# Editing a nanobody against an AbiEii/AbiGii toxin family protein

The target was a nucleotidyl transferase of the AbiEii/AbiGii toxin family from Bacillota, and the sequence used may represent one domain of it.

Target sequence: MKVQSIERTLADKIFAICDYYLQDNITRHSRHLYDIYKLLPLVPLDDTFKNLILEVRNIRATSPICPSANPNISISKLLRQIVEKQSYKTDYDTLTIGLLDEKIPYNTAITALLEIIKSNIFE

The binder was a nanobody, a single antibody domain with three variable loops (CDR1, CDR2 and CDR3) on a supporting framework.

Starting nanobody: QVQLQESGGGLVQAGGSLRLSCAASGSGYSVNDFGWYRQAPGKEREQVAGIYKVGIINYADSVKGRFTISRDNDTVYLQMNSLKPEDTAVYYCAAVVVDLRNPYETSAYWGQGTQVTVSS

The two are predicted to dock like this:
Amino acid sequence: MKVQSIERTLADKIFAICDYYLQDNITRHSRHLYDIYKLLPLVPLDDTFKNLILEVRNIRATSPICPSANPNISISKLLRQIVEKQSYKTDYDTLTIGLLDEKIPYNTAITALLEIIKSNIFE
Amino acid sequence: QVQLQESGGGLVQAGGSLRLSCAASGSGYSVNDFGWYRQAPGKEREQVAGIYKVGIINYADSVKGRFTISRDNDTVYLQMNSLKPEDTAVYYCAAVVVDLRNPYETSAYWGQGTQVTVSS
């Protein structure tokens, strides 16, 4: 069994939250927001991580189920829309929060997306 | 099962126009996204345009301002204007669908492709 790195796991979840947003398929997927919040402090947002993002985009760019990997789609813009519209809030508050050992509220978890936007790591 | 049928390809002179159509058929599904892709001989397949359920539309830089994607229910269109010889390719539609009885999973389906040839 090949163990996926925490860096790859974080990247995959950021793409996934954007992909589900584009598809308007939010239900039961807000757990990714919590996971991003927990993973983000463990991953340096450096050039190594930026190169990993480019690798993931190259692999997935032609997959219809991974539209956010397309280089013509801005991850930062999608994340800003997710934050502004609170797209995941209802699903998070009604489903995800009840599954967590550590009850992290939506408003706390969403700060991870703001930090990612500020870093410009996906640009 | 979802089936996609493209139409509208053909031979056209440079500067001309074509309109591609792709109809999705089947029961028990919702088509969330459509995309148009193309593959020229000796090149990798690339996305030309995407239309997403959230209301976002995306274009490849090489076709911006010349191509327009649009959708009417389960049919997607690609209006291709000001065609160039480098637009010559097999064009594929793709659909991202959700099974209405299991809406948490998505699947991608592809059409068989339609040839577009742009002569100088």

Numbering is sequential along each chain and follows no antibody scheme. The site lay mainly on two stretches of the target, Tyr20 to His29 and Thr62 to Ile73, each mixing helix and loop.

All structures and outcomes here were computed, with a model's assessment of the interface standing in for an experiment. Each candidate was built on the best design so far, the incumbent, and compared with it. Edits always refer to the nanobody.

## 1. p.Asp33Asn

Asp33 in CDR1 rested against target Gln23. Predicted affinity rose with asparagine in its place, and this candidate became the incumbent.

Asn33 kept the contact, while the binder's neighbouring Asn32 also settled against Gln23. A neutral amide may have been more comfortable than a negative charge near target Asp24.

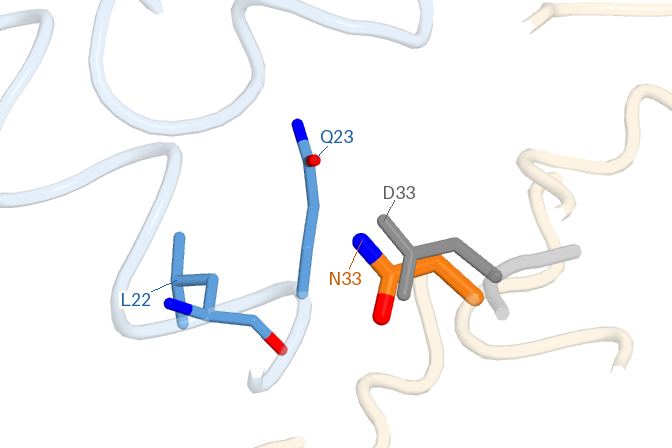
The p.Asp33Asn edit, with the old side chain in gray, the new one in orange, and target Leu22 and Gln23 in blue. Dashes in these pictures mark polar contacts in a single prediction; a bond that most other predictions lack is treated as absent in the text.

## 2. p.Asn32Gly + p.Tyr59Arg

Asn32 lay against target Gln23 and hydrogen-bonded to its backbone. Tyr59 in CDR2 made a backbone hydrogen bond to target Asn72. Together, the edits were expected to reduce affinity, so the incumbent stayed.

Gly32 and Arg59 only grazed those partners. The lost bonds probably outweighed gains elsewhere, including a hydrogen bond from binder Tyr104 to target Arg28, though either edit could have been responsible.

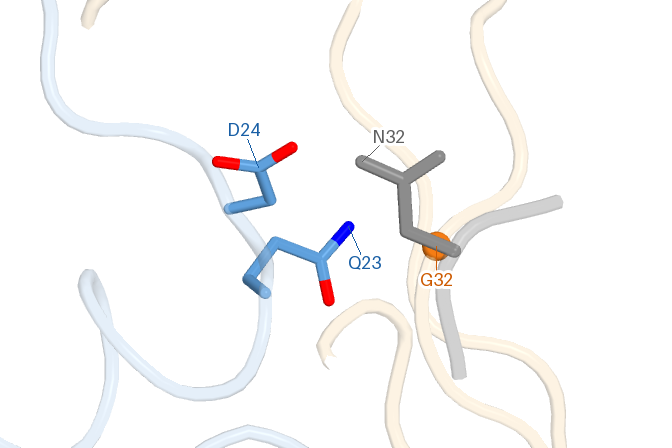
The p.Asn32Gly edit beside target Gln23 and Asp24.

## 3. p.Asn32Lys + p.Lys53Arg

Asn32 still held its hydrogen bond to target Gln23. Lys53 in CDR2 touched target Asp24 and bonded backbone to backbone with target Leu22. The pair was expected to enhance affinity, and both edits were carried forward.

Lys32 stayed against Gln23 without the hydrogen bond. Arg53 preserved the old lysine's contacts and added Gln23. Long, positive side chains plausibly suited the area around acidic Asp24, but their separate contributions were unknown.

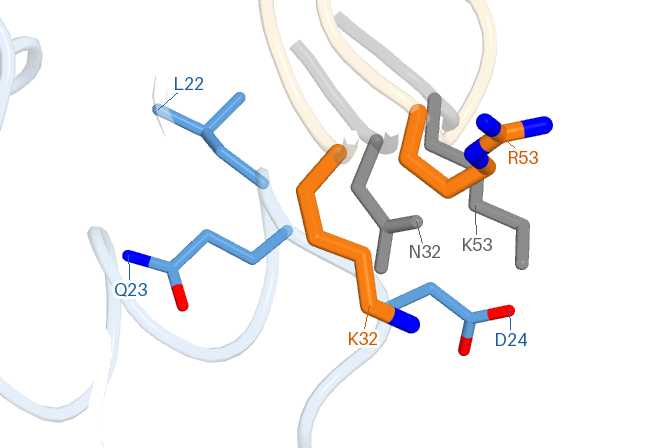
The p.Asn32Lys and p.Lys53Arg edits with target Leu22, Gln23 and Asp24.

## 4. p.Tyr52Leu + p.Pro103Ser

Tyr52 in CDR2 bridged both stretches of the site, touching target Leu22, Pro67 and Ile73. Pro103 in CDR3 only brushed target Asn25. Predicted affinity fell sharply, and the candidate was dropped.

Leu52 no longer reached Ile73. Despite some new contacts elsewhere, binder Arg53 lost its backbone bond to Leu22, and framework Tyr37 left target Thr62. Leucine may have been too small to replace the ring, although removing proline could also have loosened CDR3.

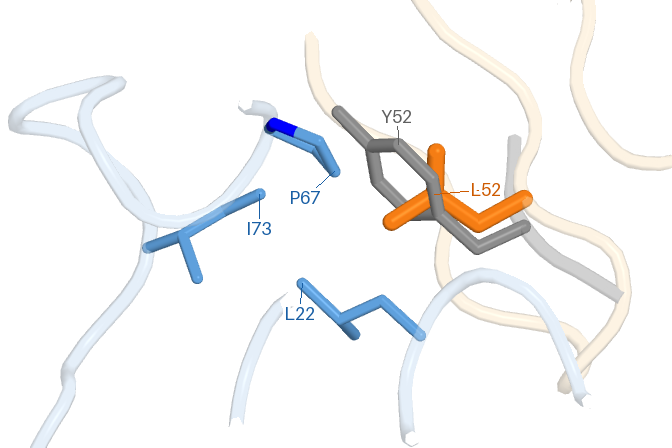
The p.Tyr52Leu edit among target Leu22, Pro67 and Ile73.

## 5. p.Val54Leu

Val54 in CDR2 nestled against target Tyr21, Leu22 and Asp24, sharing a backbone hydrogen bond with Leu22. Leucine was expected to reduce affinity, so valine remained.

Leu54 gave up all those contacts and met target Lys85 instead. New hydrogen bonds from binder Lys32 and Arg53 apparently did not compensate. The longer side chain probably could not fit while the two backbones stayed paired.

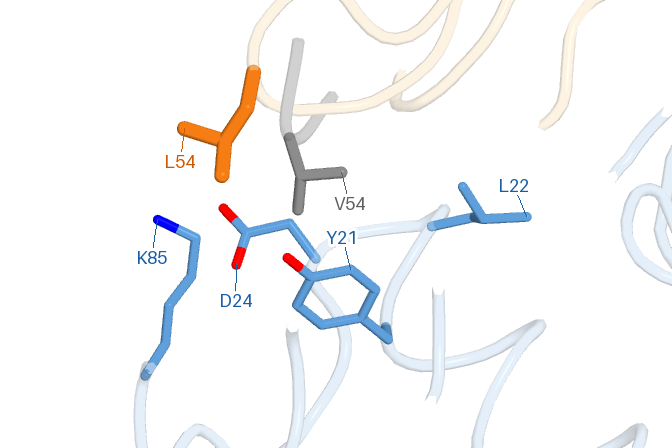
The p.Val54Leu edit with target Tyr21, Leu22, Asp24 and Lys85.

## 6. p.Tyr52Ser + p.Tyr104Phe

Tyr52 covered target Leu22, Pro67 and Ile73. Tyr104 in CDR3 leaned on target Thr27 and Arg28 and made a backbone hydrogen bond to target His29. A large fall in predicted affinity left the incumbent in place.

Ser52 reached only Leu22, while Phe104 kept its packing but lost the His29 bond. Stripping the ring from a hydrophobic patch was a likely cost, though the pairing prevented a firm attribution.

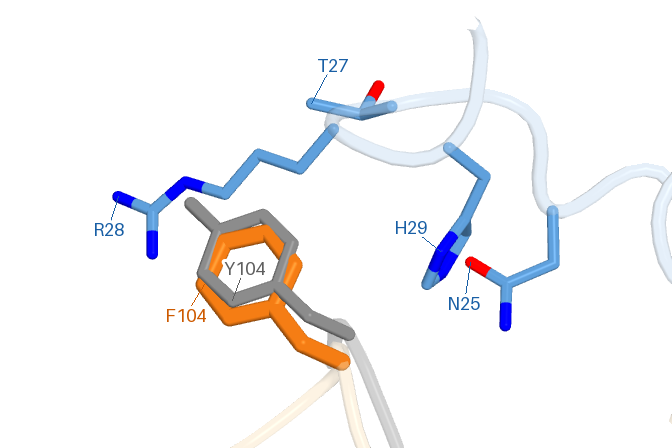
The p.Tyr104Phe edit near target Asn25, Thr27, Arg28 and His29.

## 7. p.Tyr29Phe + p.Thr106Ser

The binder's Tyr29 in CDR1 had no consistent contact with the target, while Thr106 in CDR3 touched target Gln23. Predicted affinity rose, and both edits entered the incumbent.

Phe29 likewise found no lasting partner, but Ser106 formed a hydrogen bond to Gln23. Losing threonine's methyl group may have let the hydroxyl turn toward the amide. An indirect effect of Phe29 on loop shape was also possible.

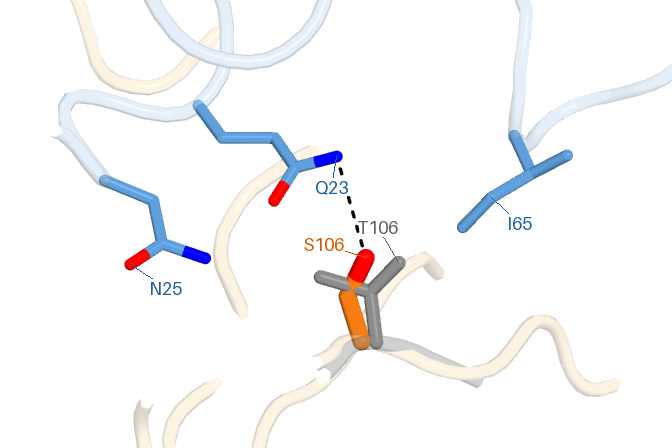
The p.Thr106Ser edit alongside target Gln23, Asn25 and Ile65.

## 8. p.Arg53Leu + p.Val54Leu

Arg53 contacted target Gln23 and Asp24, Val54 contacted target Tyr21 and Leu22, and both bonded to the Leu22 backbone. The two leucines were expected to reduce affinity greatly and were not kept.

Leu53 retained its backbone bond and lay against Tyr21, Leu22 and Asp24, but left Gln23. Leu54 touched only Tyr21 and again lost its bond. Removing a positive charge beside Asp24 may have compounded the poor fit at position 54.

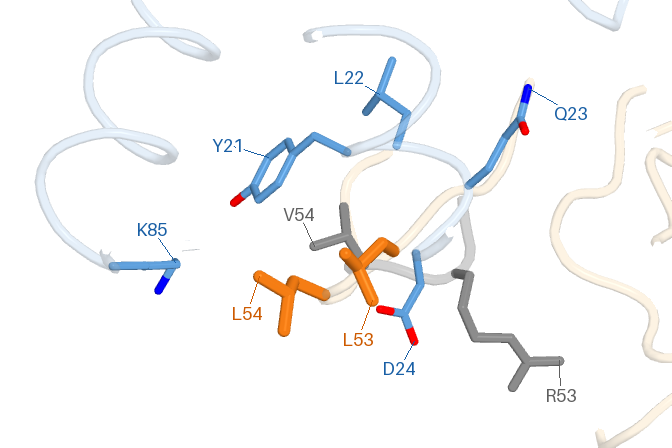
The p.Arg53Leu and p.Val54Leu edits with target Tyr21 through Asp24 and Lys85.

## 9. p.Tyr52Asn + p.Tyr104Pro

Tyr52 spanned target Leu22, Pro67 and Ile73, while Tyr104 engaged target Thr27, Arg28 and His29. Predicted affinity fell steeply, and the incumbent stood.

The model could not place this candidate reliably, so no contacts were available to explain the result. In general, asparagine offers little hydrophobic surface, and proline restricts the backbone and removes its amide hydrogen. Either could have mattered.

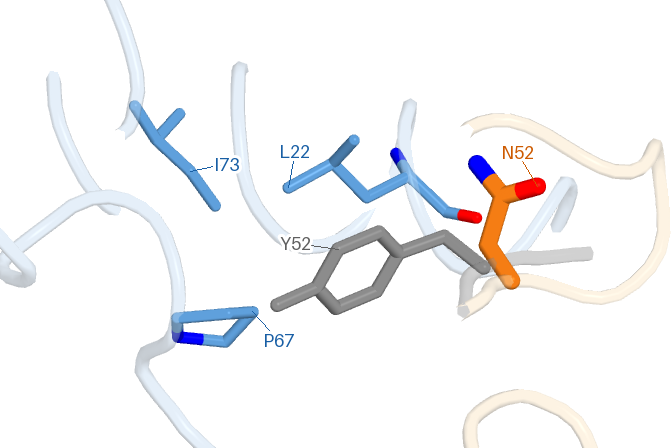
The p.Tyr52Asn edit overlaid on the incumbent's pose, with target Leu22, Pro67 and Ile73.

## 10. p.Tyr52Arg

Here Tyr52, with its contacts to target Leu22, Pro67 and Ile73, was changed alone. Arginine was expected to reduce affinity severely, and tyrosine was retained.

Again, no trustworthy binding arrangement emerged. This candidate showed that an edit at position 52 was enough to upset the predicted interface, probably because a flexible, charged side chain was a poor substitute for a ring among nonpolar neighbours.

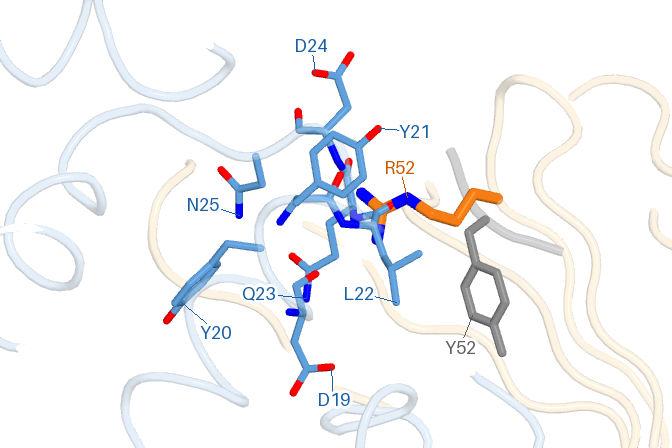
The p.Tyr52Arg edit superimposed on the incumbent's pose, with target Asp19 through Asn25.

## 11. p.Ile56Val + p.Ser107Arg

Ile56 in CDR2 sat against target Leu22, and Ser107 in CDR3 skimmed target Ile65. Predicted affinity was essentially unchanged, and neither edit was adopted.

Val56 still reached Leu22, Arg107 remained marginal, and binder Val54 picked up target Asp24. With the existing contacts preserved, both positions seemed to tolerate these replacements.

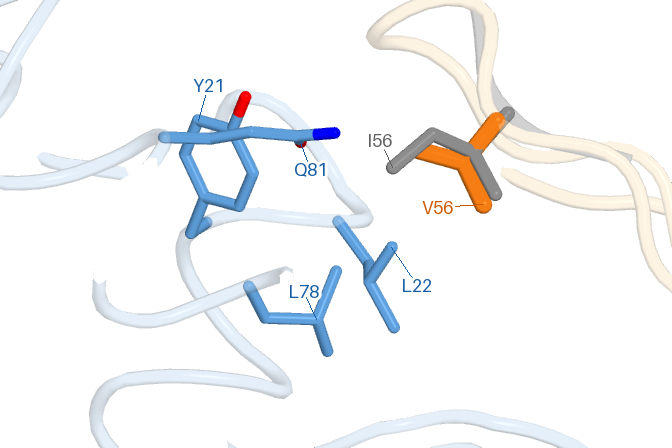
The p.Ile56Val edit with target Tyr21, Leu22, Leu78 and Gln81.

## 12. p.Asn58Met + p.Ala108Tyr

Asn58 in CDR2 touched target Ile73, and Ala108 in CDR3 touched target Pro64. The edits were expected to leave affinity about level, so the incumbent continued.

Both larger residues reached further: Met58 added target Asn70 and Asn72, and Tyr108 added target Ile65. The contacts did not explain why this brought no benefit, though ordering larger side chains can carry a cost.

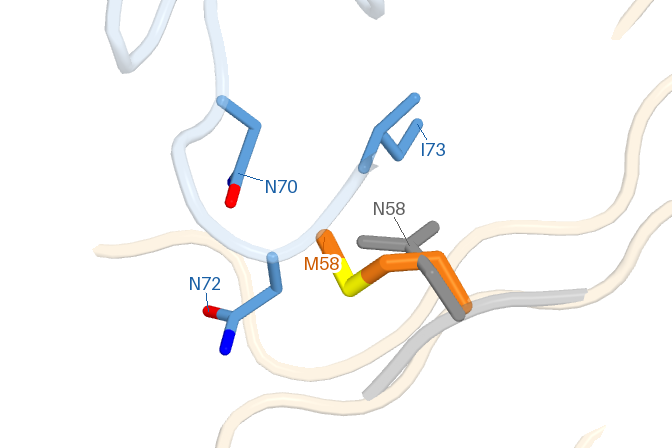
The p.Asn58Met edit beside target Asn70, Asn72 and Ile73.

## 13. p.Ser106Asn

Ser106 was hydrogen-bonded to target Gln23. With asparagine there, predicted affinity fell, and serine stayed.

Asn106 also bonded to Gln23, so the contacts alone did not account for the decline. The bulkier amide may have made that bond with less favourable geometry.

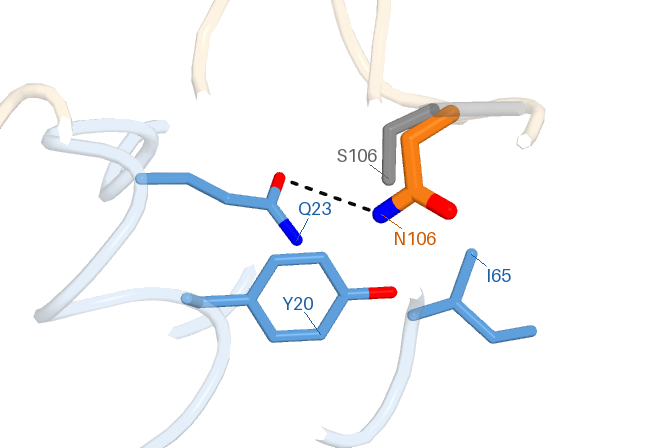
The p.Ser106Asn edit near target Tyr20, Gln23 and Ile65.

## 14. p.Tyr59Arg + p.Tyr104Lys

In this incumbent, Tyr59 scarcely met target Asn72. Tyr104 lay on target Thr27 and Arg28, with its backbone bond to target His29. The combination was expected to reduce affinity and was set aside.

Arg59 remained peripheral. Lys104 kept the bond and contacted Arg28 and His29 but lost Thr27, while binder Val54 lost its backbone bond to target Leu22. Repulsion between Lys104 and Arg28 was one possible cause, though p.Tyr59Arg could have contributed.

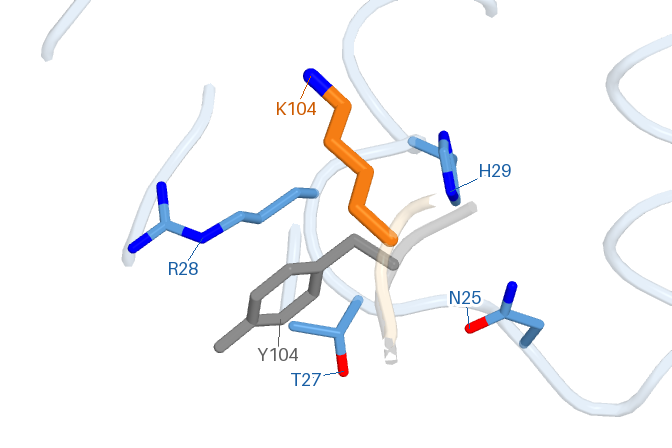
The p.Tyr104Lys edit with target Asn25, Thr27, Arg28 and His29.

## 15. p.Tyr104Val + p.Ser106His

Tyr104 engaged target Thr27, Arg28 and His29, and Ser106 bonded to target Gln23. Predicted affinity fell by a wide margin, and the candidate was discarded.

Val104 retained only Arg28. His106 hydrogen-bonded to target Gln23 and Asn25 and pressed against target Tyr20 and Ile65. Those additions may have failed to offset the missing tyrosine, or histidine itself may have crowded the loop.

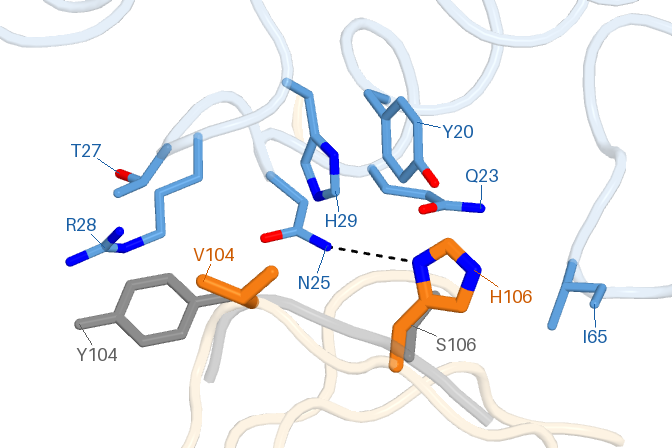
The p.Tyr104Val and p.Ser106His edits with target Tyr20, Gln23, Asn25, Thr27, Arg28, His29 and Ile65.

## The resulting nanobody

Candidate 7 was the best overall. It carried p.Tyr29Phe + p.Asn32Lys + p.Asp33Asn + p.Lys53Arg + p.Thr106Ser, and its predicted affinity was far above that of the starting design.

Final nanobody: QVQLQESGGGLVQAGGSLRLSCAASGSGFSVKNFGWYRQAPGKEREQVAGIYRVGIINYADSVKGRFTISRDNDTVYLQMNSLKPEDTAVYYCAAVVVDLRNPYESSAYWGQGTQVTVSS

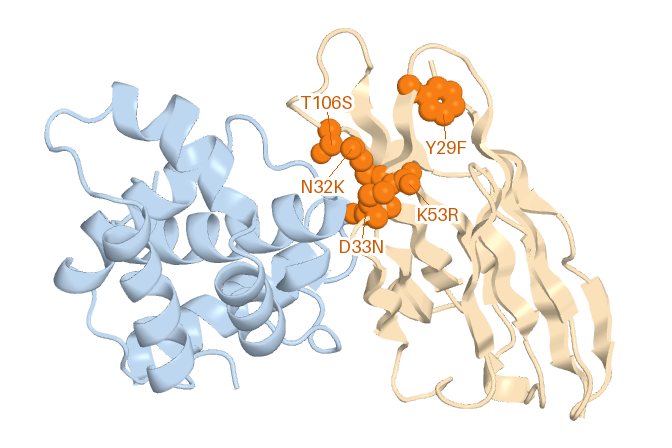
The final complex, with the target in pale blue, the binder in pale orange, and side chains that differ from the start as orange spheres.

## What this target wants from a binder

The predictions favoured a CDR2 fitted closely around target Leu22. Binder Tyr52 linked that residue to target Pro67 and Ile73, and every candidate lacking this tyrosine fared far worse. Binder Arg53 and compact Val54 bonded to the Leu22 backbone.

Around target Gln23 and Asp24, the preferred binder residues were neutral Asn33, the positive pair Lys32 and Arg53, and small, polar Ser106. Binder Tyr104 appeared worth keeping against target Thr27 to His29, although it was never edited alone. Binder Tyr37, Ala94, Val96, Ala108 and Trp110 surrounded target Pro64 in the confidently modelled final complex, but that cluster went largely untested.

The predictions argued against shrinking or charging binder position 52, lengthening Val54 to leucine, restoring an acid at 33, or enlarging Ser106. They favoured preserving the aromatic packing and paired backbones while tuning the polar residues nearby, and extra contacts alone were no guarantee of higher predicted affinity.